Interviewer: The target is acylphosphatase, with the sequence MARHAGPSSGVPDPSEGAASSDAAASFDGAASSEADAVRLTARVFGVVQGVGFRYRTMGKAEELGLTGEVKNLADGSVGLIAEGPQWKINELRTWLNSERTPGRVERVEDSISAAEGNFRSFRAR

The starting minibinder is SHEALEELYELAQEIYAAYGPGADIAHVMLRLFARLEEIQERMERGEIPRDDFERARATMSRLEQAADRDPGFSILDVLRMLREAMQ

Designer: All structures and outcomes here are computed predictions, and none has been tested by experiment.

Interviewer: Would the binder substitution D68L be worth keeping?

Designer: No, predicted binding declines sharply. D68, in the binder's third helix, forms a salt bridge with target R54. Leucine instead lies against target R54, Y55 and A124. The binder shifts, making contacts elsewhere but loosening its second helix from target M58. Nonpolar contact seems a poor replacement for the charge pair.

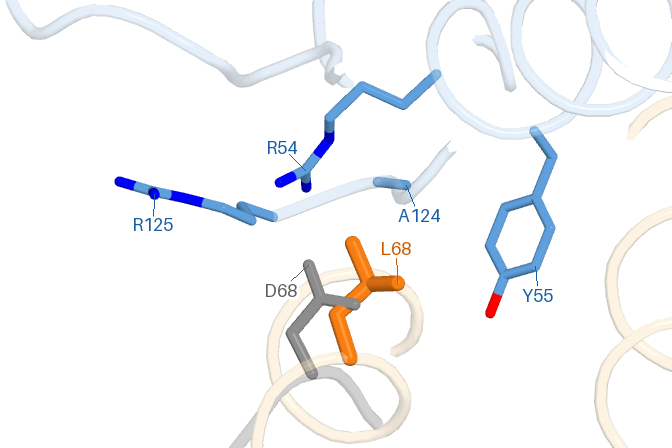
D68L near target R54, Y55 and A124, with the old side chain gray, the new one orange and target residues blue. Only one of the repeated predictions is pictured each time, with dashes for its possible hydrogen bonds; some don't hold up in repeat predictions, and the text doesn't count them.

Interviewer: How does D68W affect the bound state?

Designer: It is predicted to be destabilised. Tryptophan gives up the salt bridge to rest against target N72, and binder E64 loses its hydrogen bond to the backbone of target G50.

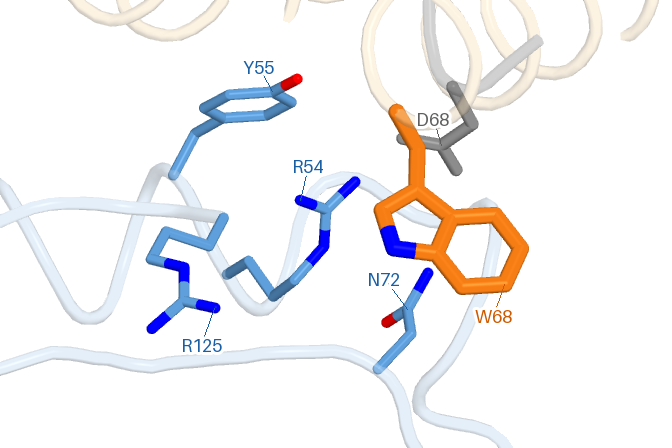
D68W with target R54, Y55 and N72.

Interviewer: Is the E37D, D68Q mutant an improvement on the template, meaning the best design so far?

Designer: No, a large predicted step backward. In the second helix, the shorter D37 keeps the salt bridge to target R56 but loses the snug fit against it. Q68 trades the bridge to target R54 for a hydrogen bond with N72. Either substitution could be responsible.

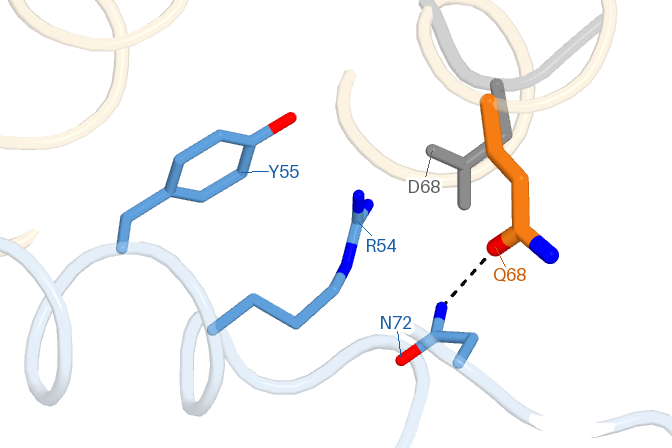
D68Q with target R54, Y55 and N72.

Interviewer: Up, down or flat: binding after H27D and E64Q?

Designer: Far down in the prediction, with no reliable placement of the binder. In the template, H27 touches target M58 and hydrogen-bonds to E62, while E64 pairs with target R54 and hydrogen-bonds to the backbone of G50 and G52. Aspartate might repel E62 and glutamine lacks the charge for R54, but their effects can't be separated.

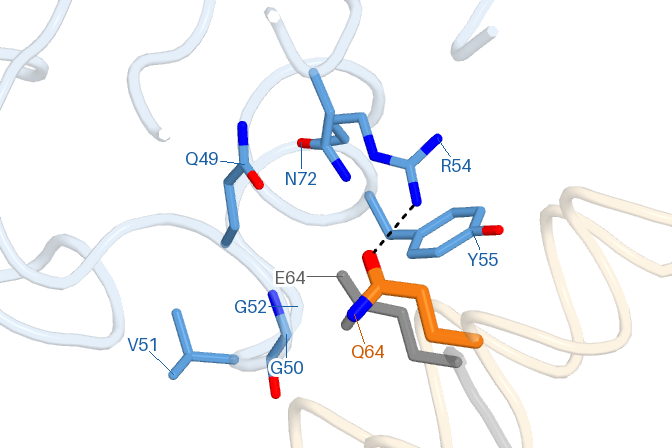
E64Q with target G50, G52 and R54.

Interviewer: Do you estimate that A26W improves, impairs or maintains binding?

Designer: It likely impairs it severely. The binder's small A26 sits against target Y55 and M58. Tryptophan reaches Y55 and A124 instead, and neighbouring H27 loses its hold on target M58 and E62. The large ring probably crowds this end of the second helix.

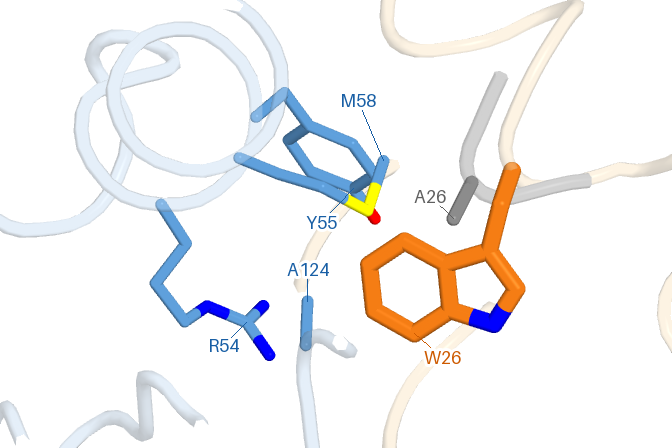
A26W with target Y55, M58 and A124.

Interviewer: Does L30F compromise binding?

Designer: Yes, according to the prediction. L30, in the second helix, nestles among target Y55, R56, M58 and G59. Phenylalanine loses M58, and binder E37 fits less closely against R56. Binder D68 gains a hydrogen bond to target N72, but leucine's shape apparently suits this site better.

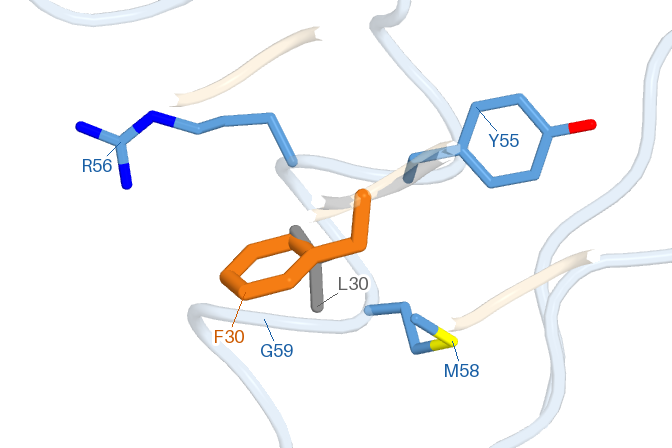
L30F with target Y55, R56, M58 and G59.

Interviewer: Would E64K be worth adopting?

Designer: No, predicted binding falls steeply, and the binder has no dependable position. Lysine puts a positive charge where glutamate paired with target R54, and it cannot accept hydrogen bonds from the backbone of G50 and G52. That suggests the site needs an acid.

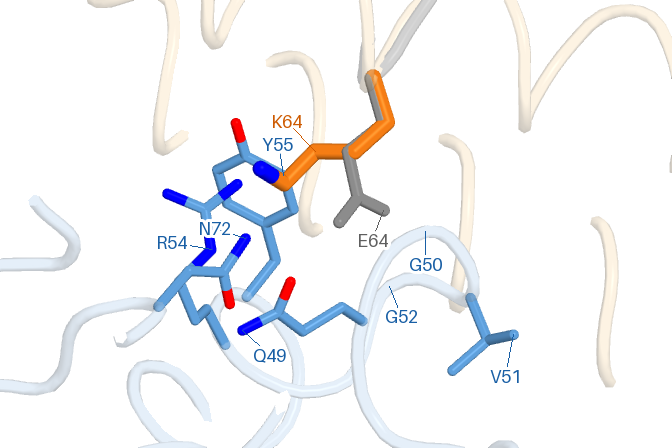
E64K laid onto the template's pose, with target G50, G52 and R54.

Interviewer: What do H27R and E37D together do to the bound state?

Designer: They are predicted to destabilise it greatly. R27 forms a salt bridge with target E62 but loses histidine's contact with M58. D37 keeps both its bridge and its close contact with target R56. The contacts don't readily explain so large a drop.

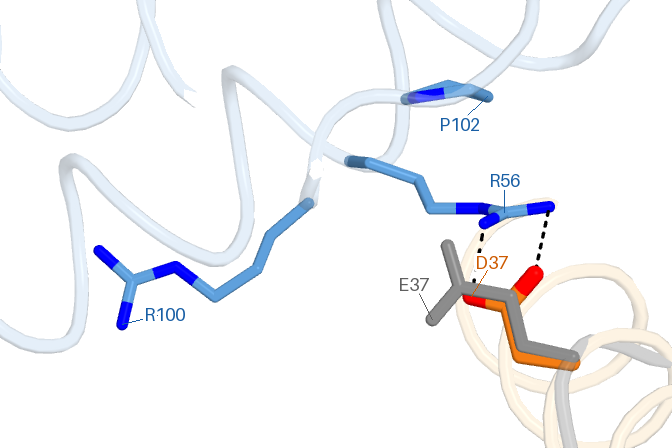
E37D with target R56, R100 and P102.

Interviewer: Does the A26L, E64K mutant improve on the template?

Designer: No, it is predicted to be far worse, with no trustworthy bound arrangement. Leucine adds bulk where alanine met target Y55 and M58, but E64K alone has the same effect, so this says little about leucine.

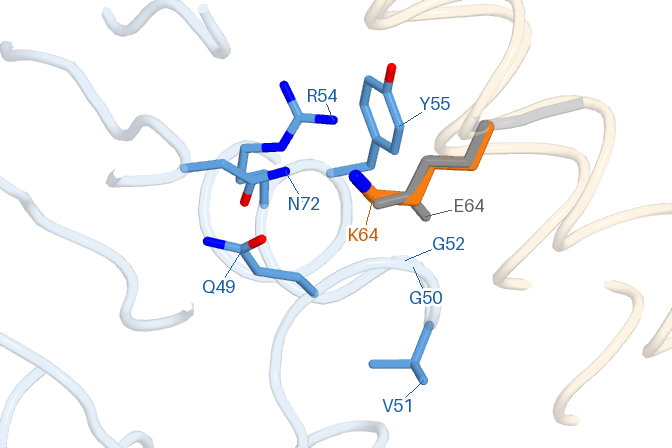
E64K, from the mutant with A26L, laid onto the template's pose near target G50, G52 and R54.

Interviewer: Is binding up, down or flat with S61A and E64K?

Designer: Well down, as modelled, and again the binder's position is uncertain. Alanine removes the hydroxyl of S61, a third-helix residue that hydrogen-bonds to the backbone of target G50. Any cost of that is hidden by the charge reversal at 64.

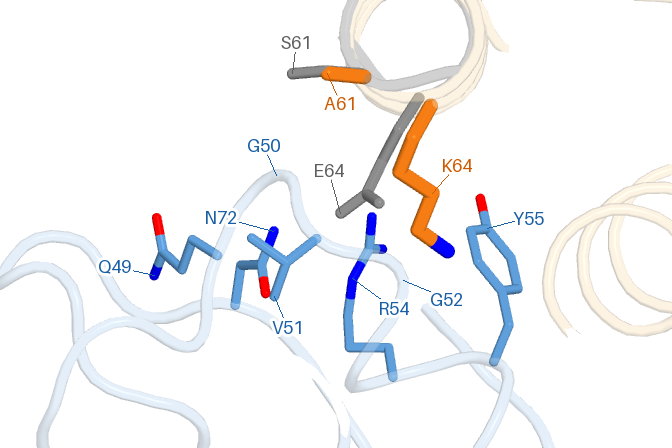
S61A and E64K laid onto the template's pose, with target G50, G52 and R54.

Interviewer: What is your estimate for D68R?

Designer: It likely impairs binding badly, and no convincing complex emerges. Arginine would face target R54 with a like charge. Every replacement so far at binder position 68 gives up the acid, which is plausibly their shared problem.

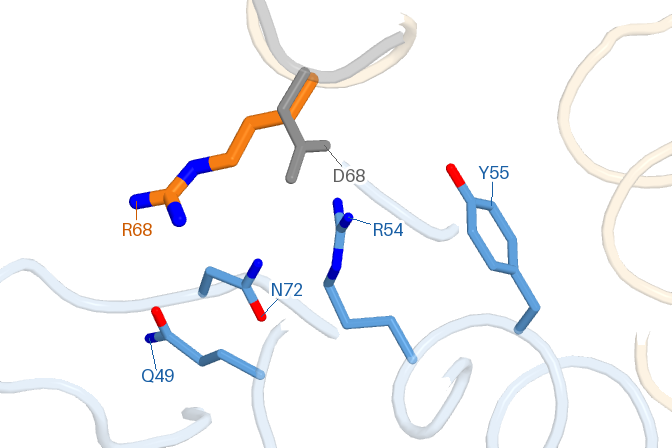
D68R laid onto the template's pose, with target R54, Y55 and N72.

Interviewer: Do A26I and M29W compromise binding?

Designer: Yes, heavily, in the prediction. I26 only grazes target Y55 and no longer meets M58, while W29 leans on Y55 as methionine did. The binder shifts toward target V47, Q49 and G50, and its H27 loses target M58 and E62. Crowding is plausible, from either substitution.

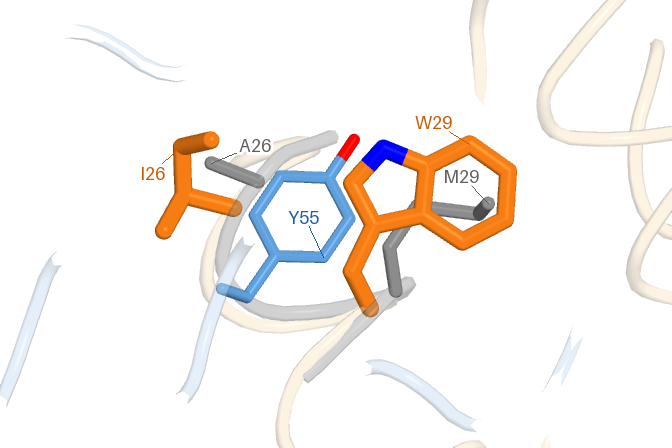
A26I and M29W around target Y55.

Interviewer: Would L30F with E37K be worth keeping?

Designer: No, predicted binding declines greatly. This time F30 keeps target Y55, M58 and G59 but misses R56. K37 loses the salt bridge and hardly reaches R56. The drop exceeds that of L30F alone, so the charge reversal probably adds harm.

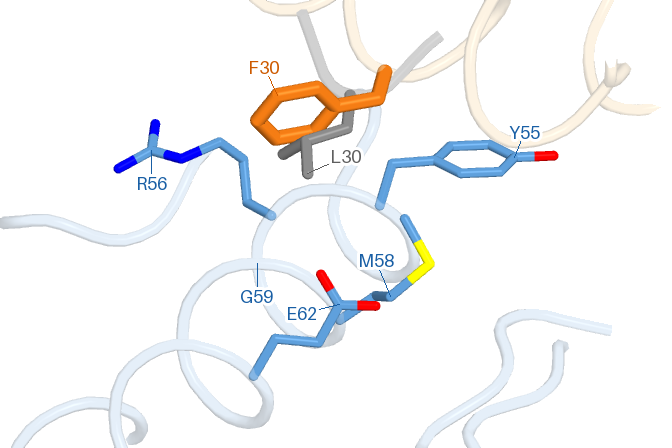
L30F with target Y55, R56, M58 and G59.

Interviewer: How would you characterise the effect of F33D on the bound state?

Designer: Strongly destabilising, by prediction. F33, in the second helix, covers target V51, G52 and Y55. Aspartate merely brushes G52 and R56, and binder L30 loses contact with R56. This patch appears to want a broad nonpolar side chain, despite the nearby arginine.

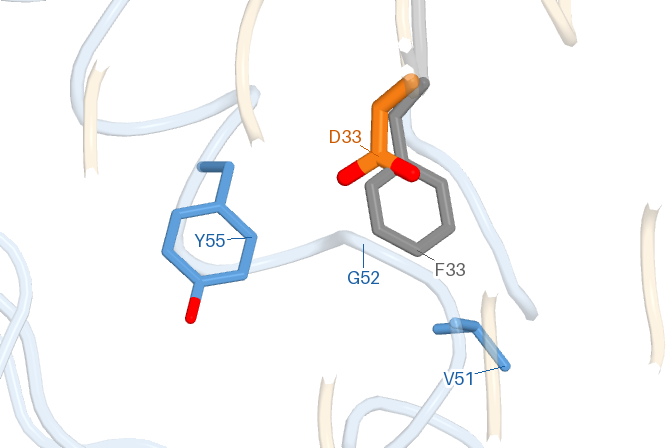
F33D with target V51, G52 and Y55.

Interviewer: Is the E64D mutant an improvement on the template?

Designer: Yes, a predicted improvement, and it becomes the template. Aspartate keeps the salt bridge to target R54 and hydrogen-bonds to the backbone of V51 and G52, where glutamate used G50 and G52. It also adds a backbone hydrogen bond with R54. Binder D68 gains a hydrogen bond to target N72, though L30 and E37 lose close contact with target R56. The shorter acid probably fits this loop better while preserving the charge.

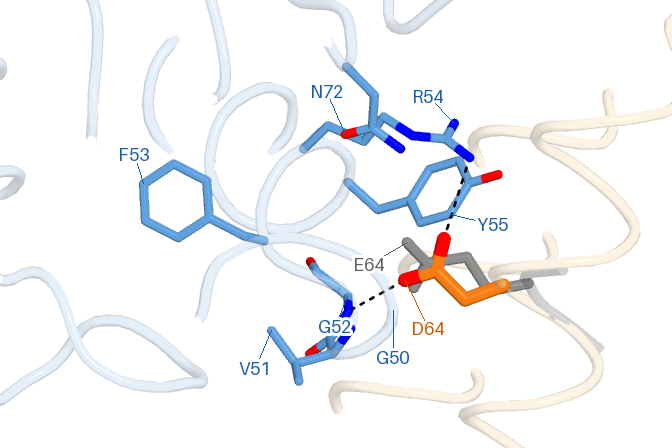
E64D with target G50, V51, G52 and R54.

Interviewer: On that template, is binding up, down or flat after H27W?

Designer: Down, in the model. Tryptophan still touches target M58 and E62 but loses histidine's hydrogen bond to E62. Histidine may suit this spot because it supplies both the nonpolar contact and the bond.

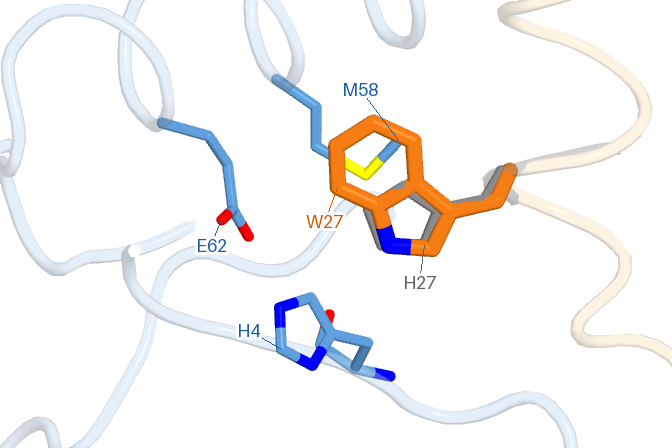
H27W with target M58 and E62.

Interviewer: Do you expect A34L and Q65M to improve, impair or maintain binding?

Designer: They likely improve it, and both are carried forward. Neither A34 nor Q65 has a lasting contact with the target. L34, in the second helix, now lies against target R56, and binder L30 regains that residue too. M65, in the third helix, meets target Q49 and G50. Added nonpolar contact may explain the gain, though neither substitution can be credited alone.

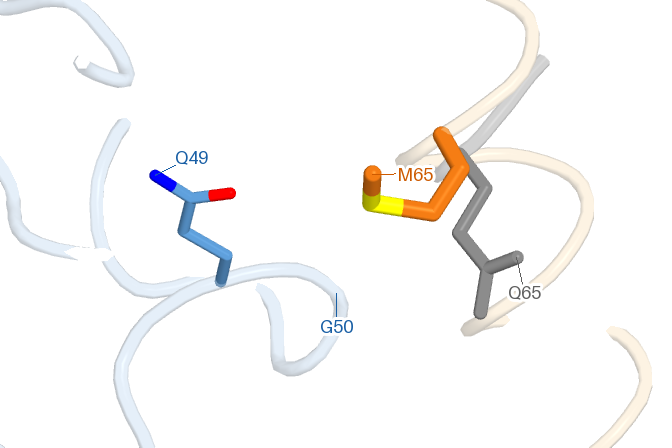
Q65M with target Q49 and G50.

Interviewer: Which design is best overall?

Designer: The one carrying A34L, E64D and Q65M, which is predicted to bind far better than the start, with a confidently modelled interface. Its sequence is SHEALEELYELAQEIYAAYGPGADIAHVMLRLFLRLEEIQERMERGEIPRDDFERARATMSRLDMAADRDPGFSILDVLRMLREAMQ

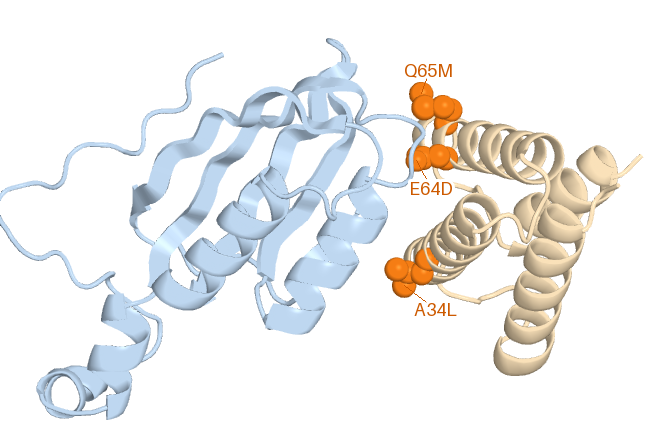
The final complex, with the target pale blue, the binder pale orange and the side chains at A34L, E64D and Q65M as orange spheres.

Interviewer: What does this target want from a binder?

Designer: The predictions favor acids facing its arginines. On the binder's third helix, that means a short D64 engaging target R54 and the backbone of V51 and G52, with D68 meeting R54 and N72. S61 bonds to target G50, though its own contribution is unresolved. On the second helix, E37 pairs with target R56.

They also favor closely fitted nonpolar side chains around target Y55: a small A26, M29, leucine at 30 and an aromatic F33, with H27 spanning target M58 and E62. L34 and M65, as a pair, extend the contact over target R56, Q49 and G50.

The changes they disfavor are losing or reversing the charge at binder positions 64 and 68, probably reversing it at 37, adding bulk at 26, 27 or 30, and putting an acid at 33.